# Reading a Nanobody Interface on an NTF2-Family Protein, One Change at a Time

## The surface being covered

The target is a bacterial nuclear transport factor 2 family protein. The patch covered by the binder, a nanobody, has a greasy helix at its center, strands beside it, and loops rich in proline, serine and histidine around the rim. A good binder therefore needs oily side chains for the middle and polar ones for the edge.

Structures and outcomes alike come from a computer model's judgement of the interface, not from the lab. Whether any of these designs really binds is unknown.

Target sequence: MTRHSSAAQSVASAVHTRLLTNRQVVEDFLDLINREGRVRDAFERHVGEEYIQHSPGVANGREAAIELLTGFVSSPGFAPVVKRIVSDHDVVVTFMHLVIDSHPGGLAVVDIWRLNDSKIVEHWDVVQAVPSTSANGNSMF

Starting binder sequence: QVQLQESGGGLVQPGGSLRLSCAASGSISGFLFLGWYRQPPGKQREWVATIIGQIIELYADSVKGRFAISRDNAKNTVYLQMNDLKPEDTAVYYCNARRGKDGSWGQGTQVTVSS

Computed backbone of the complex, before any changes:
């Protein structure tokens, strides 16, 4: 009997180690930031020399983004939860519930990441507070 | 640690306006969160508005469309413009500034909306 699943798991592991998909790049980037608090390391590993910022609250360039994100990860009760990830061509979209003590109900965050040669090179976002009420009775997540 | 002092509270009739100011003892330019909270009589403190970074403004549902938060880094001051005030807006208003785990609260300013 040939254990196809065992060999397939070994190949998948080797591929993951050698080459990350765009989705996997963003997942590792966010894991370093959100779980490990390693903002600068995440940028050094996964962000290209060009970093075009479209979030209106953040100055252009890597250093402004690092400073902002360092503020978030060190905030009391910071506990982000990624709810959806969609990847298409050179773009990865992430939808997150950012749990944080300063905002009851947390924040809803959509980030759009563009990659070039497996490096993040461009960023957009939309941020809103999670409302206390809903017209449909469903959570935002 | 920055010290914060609110001003601009007072007695106002329903439908009226007030502008609250929060003066900081030092630079606010490096603070990620600048916000306003309020404590109505006999209730817990509740969130009102936050400005994140330089321009991202978030508001509680109860004040959206009526209140506007702003910051002036040159004056180290945060403002809350309150329009169309209602009796339920009666509270002590506190400003808050946060940079990571470093946070400061003001002592509060009373707003009373009553005919």
């Amino acid at each position: 009997m040939t254990r196809h699943s065992s060999a397939a798991q070994s190949v998948a592991s080797a591929v993951h180690t050698r080459l990350l998909t765009n989705r996997q790049v963003v997942e590792d980037f966010l894991d370093l930031i959100n779980r490990e608090g390693r903002v600068r390391d995440a940028f050094e590993r996964h962000v290209g020399e060009e970093y075009i910022q479209h979030s209106p609250g953040v100055a252009n360039g890597r250093e402004a983004a690092i400073e902002l994100l360092t503020g978030f990860v060190s905030s009391p009760g910071f506990a982000p939860v990624v709810k959806r990830i969609v990847s298409d061509h050179d773009v990865v979209v992430t939808f997150m519930h950012l749990v944080i003590d300063s905002h009851p109900g947390g924040l809803a965050v959509v980030d759009i990441w563009r990659l070039n040669d497996s490096k993040i090179v461009e960023h957009w976002d939309v941020v809103q507070a999670v409302p206390s009420t809903s017209a449909n009775g469903n959570s935002m997540f | 640690q920055v010290q914060l002092q609110e001003s601009g509270g007072g007695l106002v009739q329903p439908g009226g306006s007030l502008r609250l100011s929060c003066a900081a003892s030092g630079s606010i330019s490096g603070f990620l969160f600048l916000g306003w909270y309020r404590q109505p009589p006999g209730k817990q403190r509740e969130w009102v508005a936050t400005i994140i970074g330089q321009i991202i403004e978030l508001y509680a549902d109860s004040v959206k469309g009526r209140f506007a938060i702003s910051r002036d880094n040159a004056k180290n001051t945060v403002y809350l413009q309150m329009n169309d005030l209602k009796p339920e807006d009666t509270a002590v208003y506190y400003c808050n500034a946060r940079r990571g785990k470093d946070g400061s609260w003001g002592q509060g300013t009373q707003v009373t909306v009553s005919s």

Residues are numbered sequentially along each chain. In the starting model, binder L32 (CDR1) rests on target L68, G71 and F72, while binder F33 (CDR1) touches target F72, I100 and H103. In CDR2, binder T50 hydrogen-bonds to target H103, I55 meets P56, I56 meets G57, and L58 lies against L107 and Q128. In CDR3, binder R98 lies on target P76. Framework residues help too: the side chain of binder Y37 hydrogen-bonds to the backbone of target S102, W47 covers H103, P104 and A129, and D61 contacts P131 and hydrogen-bonds to S132.

Below, "the parent" is the best design so far. Each mutant is compared with it, and replaces it only if predicted to be better.

## F33M

Is the F33M mutant, changed in the middle of CDR1, predicted to bind the target more strongly?

Result: No, it is predicted to bind more weakly, so the parent stays. In the parent, binder F33 lies against target F72, I100 and H103. The model does not place M33 reliably, so its new contacts cannot be read. Methionine lacks the aromatic ring, which may make it a poor stand-in here.

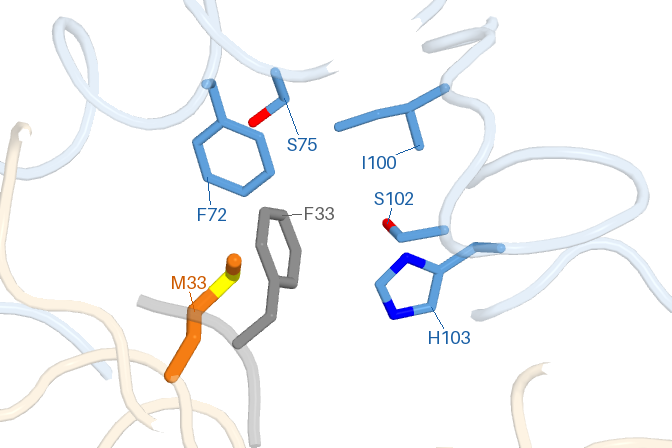
Close-up of F33M, with the old side chain in gray, the new one in orange and target residues F72, S75, I100, S102 and H103 in blue. The close-ups each come from a single predicted structure, whose polar contacts are dashed; a bond that most other predictions lack is treated as absent in the text.

## R98L

True or false: compared with the parent, R98L, a change in CDR3, alters binding to the target very little.

Result: False; binding is predicted to deteriorate, and R98 is kept. Binder R98 lies along target P76, a loop residue at the rim. L98 has no dependable position in the model. Leucine is shorter and uncharged, and perhaps suits this polar edge less well than arginine.

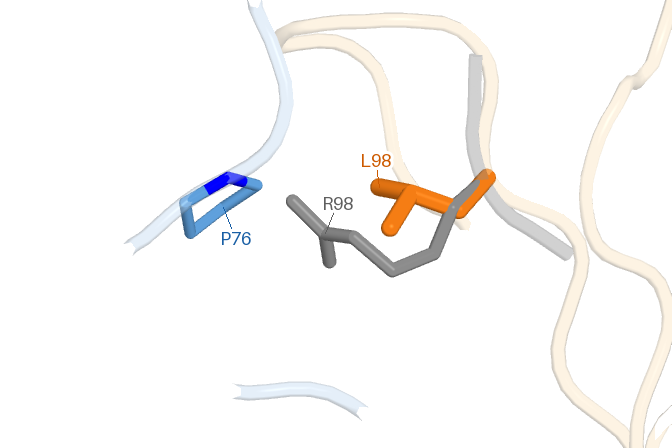
Close-up of R98L beside target residue P76.

## F33Y + G100E

Does pairing F33Y in CDR1 with G100E in CDR3 hurt the binder's binding?

Result: Yes, the pair is predicted to hurt it, and the parent is unchanged. Binder F33 contacts target F72, I100 and H103, while G100 only grazes G71, S74, S75 and P76. Neither new side chain is placed with confidence. Y33 adds a polar hydroxyl and E100 adds bulk and negative charge; either could be the problem, and this mutant cannot say which.

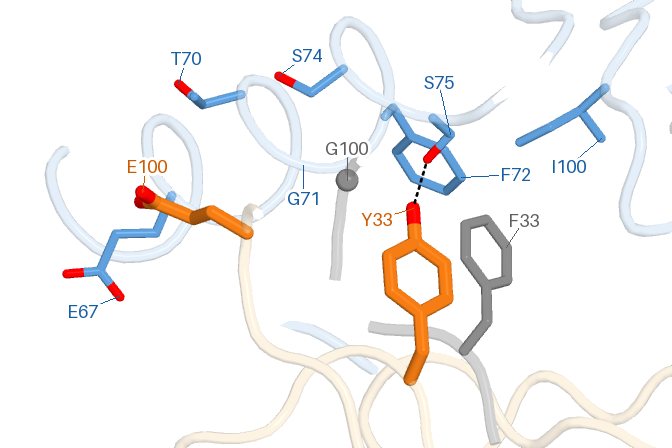
Close-up of F33Y + G100E with target residues E67, T70, G71, F72, S74, S75 and I100.

## L58R

Is the L58R mutant, changed near the end of CDR2, predicted to bind the target more strongly?

Result: No, the prediction is weaker binding, and L58 remains. Binder L58 sits against L107 and Q128 on the target's strands. The model offers no trustworthy position for R58. A likely reason is that a long, charged side chain is costly to bury where an oily one fitted.

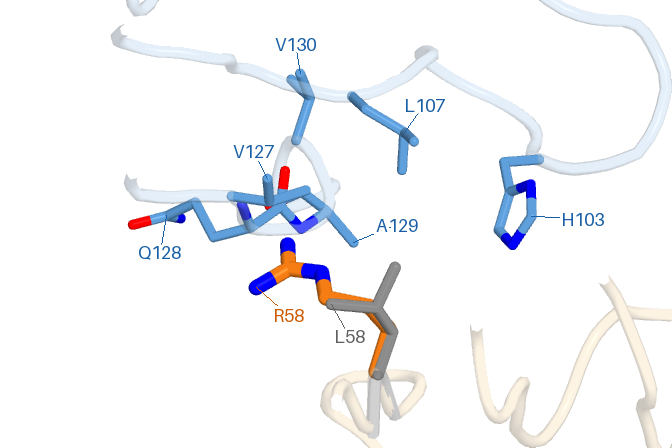
Close-up of L58R, laid onto the earlier design's pose, with target residues H103, L107, V127, Q128, A129 and V130.

## G53A + I55L

True or false: compared with the parent, G53A + I55L, two changes in CDR2, alters binding to the target very little.

Result: False; binding is predicted to improve by a large margin. Both changes are carried forward, so the parent now has A53 and L55. G53 grazes target G57, and A53 grazes L68 as well. I55 rests on target P56, and L55 reaches G57 too. The slightly wider nonpolar contact may help, but the two changes arrive together and neither can claim the gain.

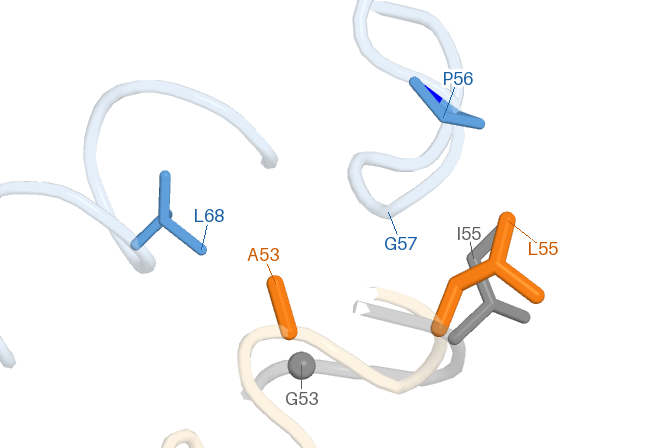
Close-up of G53A + I55L with target residues P56, G57 and L68.

## R98E + K101R

Does R98E + K101R, a double change in CDR3, hurt the binder's binding?

Result: Yes, it probably does, though this prediction is less certain than most; the parent stays. Binder R98 covers target P76, whereas E98 leaves it and only brushes S102. K101 lightly touches target S74 and P76, and R101 keeps only the S74 touch. R98E reverses a charge while K101R preserves one, so the first is the more natural suspect, but the pair does not isolate it.

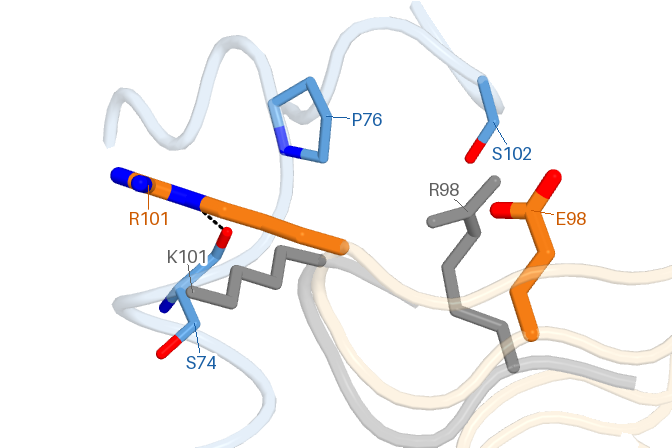
Close-up of R98E + K101R with target residues S74, P76 and S102.

## K101P

Is the K101P mutant, changed in CDR3, predicted to bind the target more strongly?

Result: No, it is predicted to bind more weakly, and K101 is retained. The local contact actually looks firmer: K101 only skims target S74 and P76, while P101 settles on S74. Elsewhere, however, binder I56 loses its contact with target V127. Proline also removes lysine's positive charge, which may matter, though the contacts do not settle it.

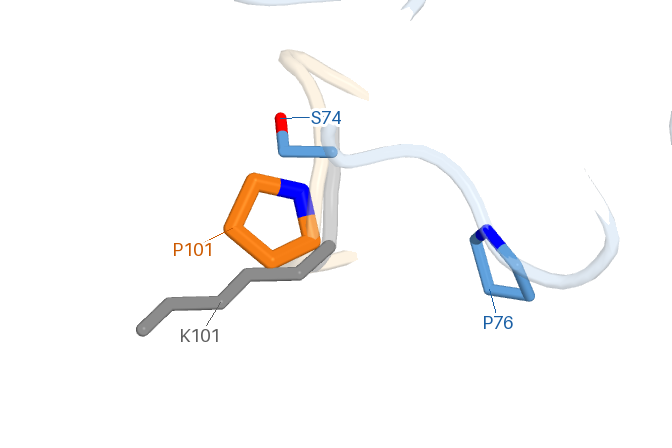
Close-up of K101P with target residues S74 and P76.

## A53N + G100T

True or false: compared with the parent, A53N in CDR2 with G100T in CDR3 alters binding to the target very little.

Result: False; binding is predicted to deteriorate, and A53 and G100 stay. The contacts suggest otherwise. A53 merely grazes target G57 and L68, while N53 lies on both and its side chain hydrogen-bonds to the backbone of G57. Binder R98 also gains contact with target S75. T100, though, touches only S74, where G100 grazed G71, S74, S75 and P76. The contacts leave the result unexplained, and the changes cannot be separated.

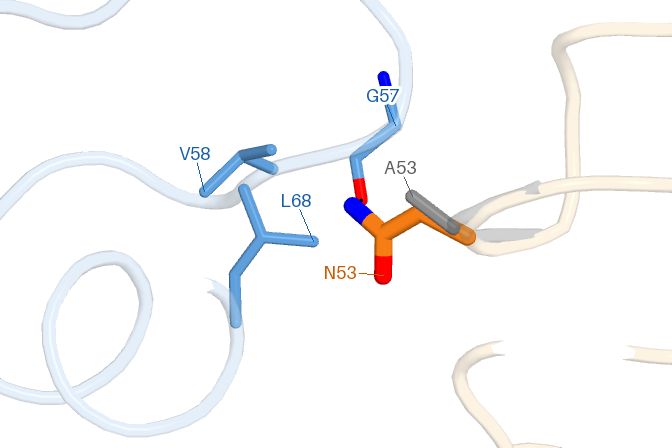
Close-up of the A53N change with target residues G57, V58 and L68.

## K101N

Does K101N, in CDR3, hurt the binder's binding?

Result: Yes, it is predicted to hurt binding, so the lysine remains. K101 lightly touches target S74 and P76. N101 instead forms a hydrogen bond with S74, backbone to backbone, while binder I56 loses target V127. One added hydrogen bond evidently does not guarantee a better prediction. Asparagine is shorter than lysine and uncharged, which could explain part of the loss.

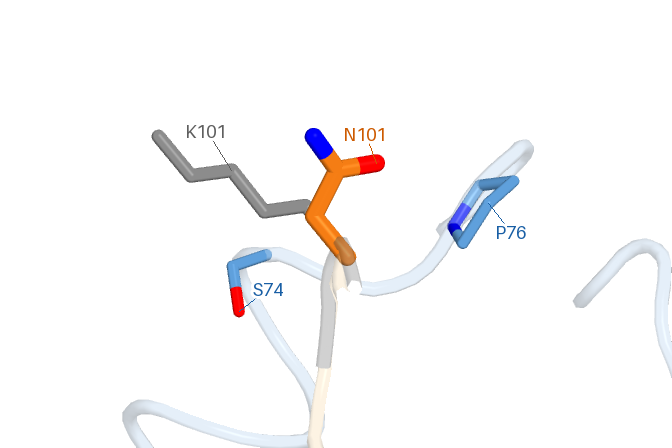
Close-up of K101N with target residues S74 and P76.

## L32M

Is the L32M mutant, changed in CDR1, predicted to bind the target more strongly?

Result: No, it is predicted to bind far more weakly, and L32 stays. Yet M32 rests on the same target residues as L32 did, namely L68, G71 and F72, and binder K101 even gains contact with S74. The listed contacts do not explain so large a drop. Methionine's longer, more flexible chain may simply fit this spot less well.

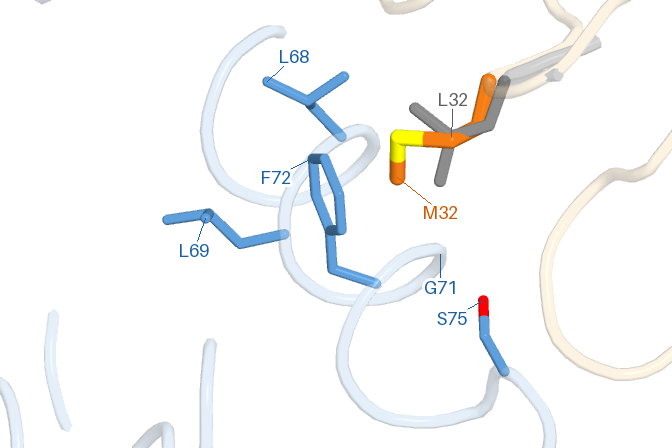
Close-up of L32M with target residues L68, L69, G71, F72 and S75.

## L32Y

True or false: compared with the parent, L32Y, in CDR1, alters binding to the target very little.

Result: False; binding is predicted to deteriorate, and the parent is unchanged. L32 covers target L68, G71 and F72. Y32 moves to V58, A64, E67 and L68, and its side chain hydrogen-bonds to the backbone of A59. The whole binder shifts: F33 swaps target I100 and H103 for L68 and G71, and D61 loses its hydrogen bond to S132. Tyrosine is probably too bulky for leucine's place.

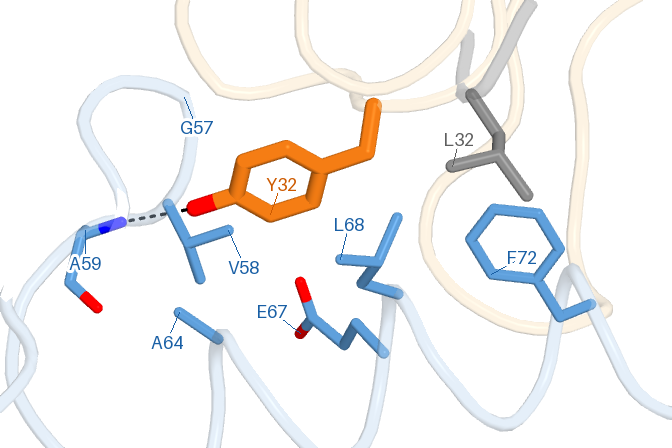
Close-up of L32Y with target residues G57, V58, A59, A64, E67, L68 and F72.

## L55T

Does L55T, in CDR2, hurt the binder's binding?

Result: No, it is predicted to help, and by a large margin. T55 joins the parent, alongside A53. This is surprising, because L55 rests on target P56 and G57, while T55 holds no steady contact. Neighboring binder Q54 now meets G57, but F33 loses H103. The contacts do not account for the gain; a smaller, more polar side chain may suit this exposed rim.

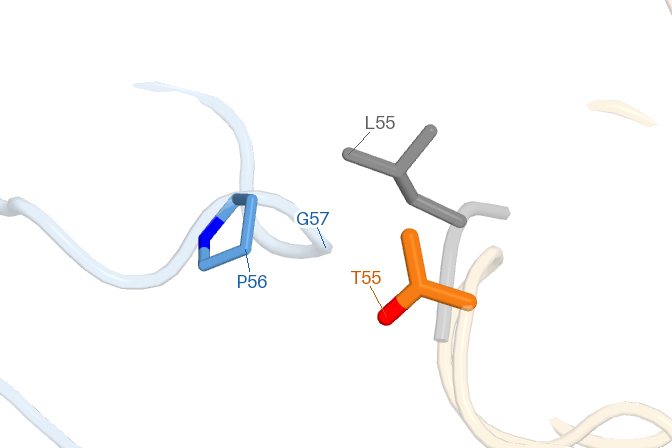
Close-up of L55T with target residues P56 and G57.

## F31I + K101P

Is the F31I + K101P mutant, changed in CDR1 and CDR3, predicted to bind the target more strongly?

Result: No, weaker binding is predicted, and neither change is kept. Position 31 has no steady target contact before or after. K101 skims target S74 and P76, and P101 touches only S74, again lightly. Losing lysine's charge and reach may contribute, but the pairing leaves the share of F31I unknown.

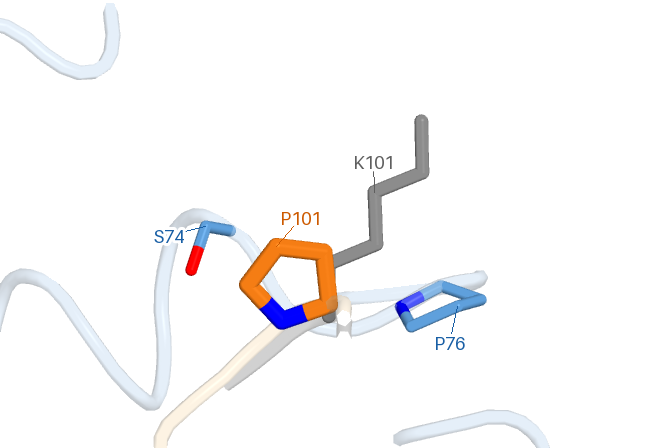
Close-up of the K101P change with target residues S74 and P76.

## F33M in the current parent

True or false: compared with the parent, which now carries A53 and T55, F33M alters binding to the target very little.

Result: False; binding is predicted to deteriorate badly, and F33 stays. F33 lies on target F72 and I100, and M33 keeps only F72. Other contacts are traded: binder Y37 gains a hydrogen bond to the backbone of S102 and W47 reaches A129, while L58 loses H103 and R98 loses its hydrogen bond to S102. With its neighbors as they are, methionine seems not to replace the aromatic ring.

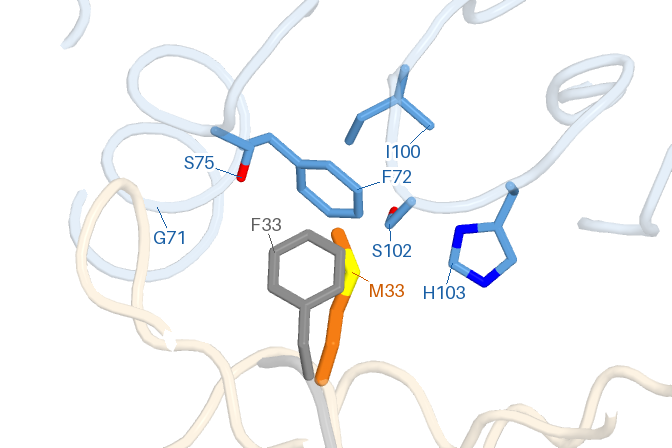
Close-up of F33M in the later parent with target residues G71, F72, S75, I100, S102 and H103.

## F33K + I52L

Does F33K in CDR1 with I52L in CDR2 hurt the binder's binding?

Result: Yes, it is predicted to hurt binding severely, and the parent stays. F33 rests on target F72 and I100, and I52 also meets F72. Neither replacement is placed reliably. A positive charge beside these oily residues is a plausible cause, though the pair does not isolate it.

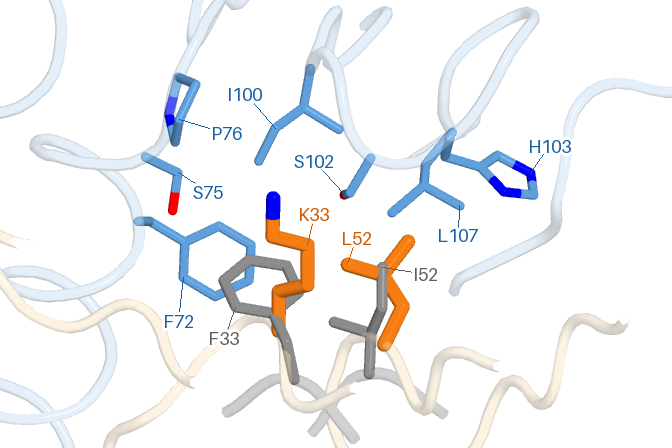
Close-up of F33K + I52L with target residues F72, S75, P76, I100, S102, H103 and L107.

## F33M + I52L

Is the F33M + I52L mutant, changed in CDR1 and CDR2, predicted to bind the target more strongly?

Result: Yes, it is predicted to bind more strongly, and both changes are carried forward. M33 only grazes target F72, S75, I100, S102 and H103, while L52 keeps I52's contact with F72. Binder Y37 gains its hydrogen bond to the S102 backbone, and W47 gains P104 and A129. Since F33M alone does badly in this same parent, I52L makes the difference in its company. Leucine's different shape may accommodate methionine better, but I52L is never tried alone.

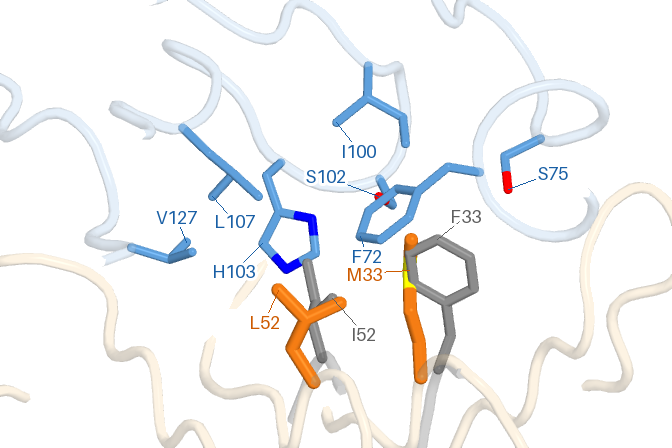
Close-up of F33M + I52L with target residues F72, S75, I100, S102, H103, L107 and V127.

## The best design

The last mutant is the overall best, predicted to bind far more strongly than the starting design. It carries F33M, I52L, G53A and I55T.

Final binder sequence: QVQLQESGGGLVQPGGSLRLSCAASGSISGFLMLGWYRQPPGKQREWVATILAQTIELYADSVKGRFAISRDNAKNTVYLQMNDLKPEDTAVYYCNARRGKDGSWGQGTQVTVSS

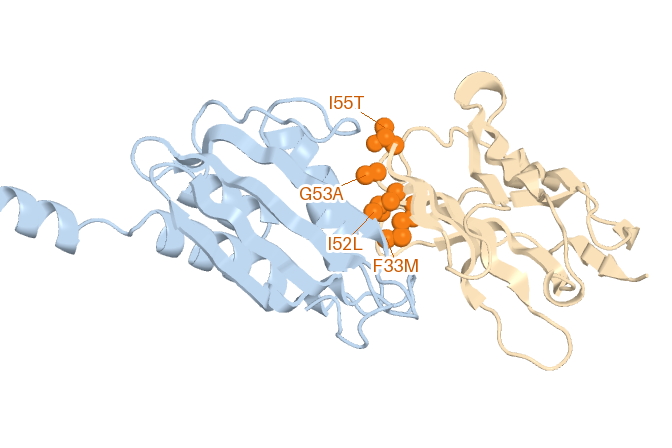
The whole final complex, with the target in pale blue, the binder in pale orange and the side chains that differ from the start as orange spheres.

## What this target wants from a binder

The predictions favor an oily core facing the target's helix. Binder position 32 favors leucine over both methionine and tyrosine. Positions 33 and 52 are best chosen together: phenylalanine works beside isoleucine, and methionine works beside leucine. Lysine at 33 fares very badly, though only tested with I52L. Position 58, against target L107 and Q128, favors leucine over arginine.

At the rim, small or polar residues can serve. Threonine is favored over leucine at position 55, and alanine at 53 belongs to a successful pair, though its own share is unknown. In CDR3, the predictions favor keeping R98 near target P76 and K101 near S74. Leucine at 98 and asparagine or proline at 101 all look worse, while glutamate at 98 is doubtful and tested only in a pair.

Binder Y37, W47, T50 and D61 hold the polar and loop edge around target S102, H103, P104 and S132. They are never changed here, so keeping them is prudent rather than proven. Above all, the predictions warn against charge in the oily center, bulk at position 32, and trusting an extra contact to mean a better binder.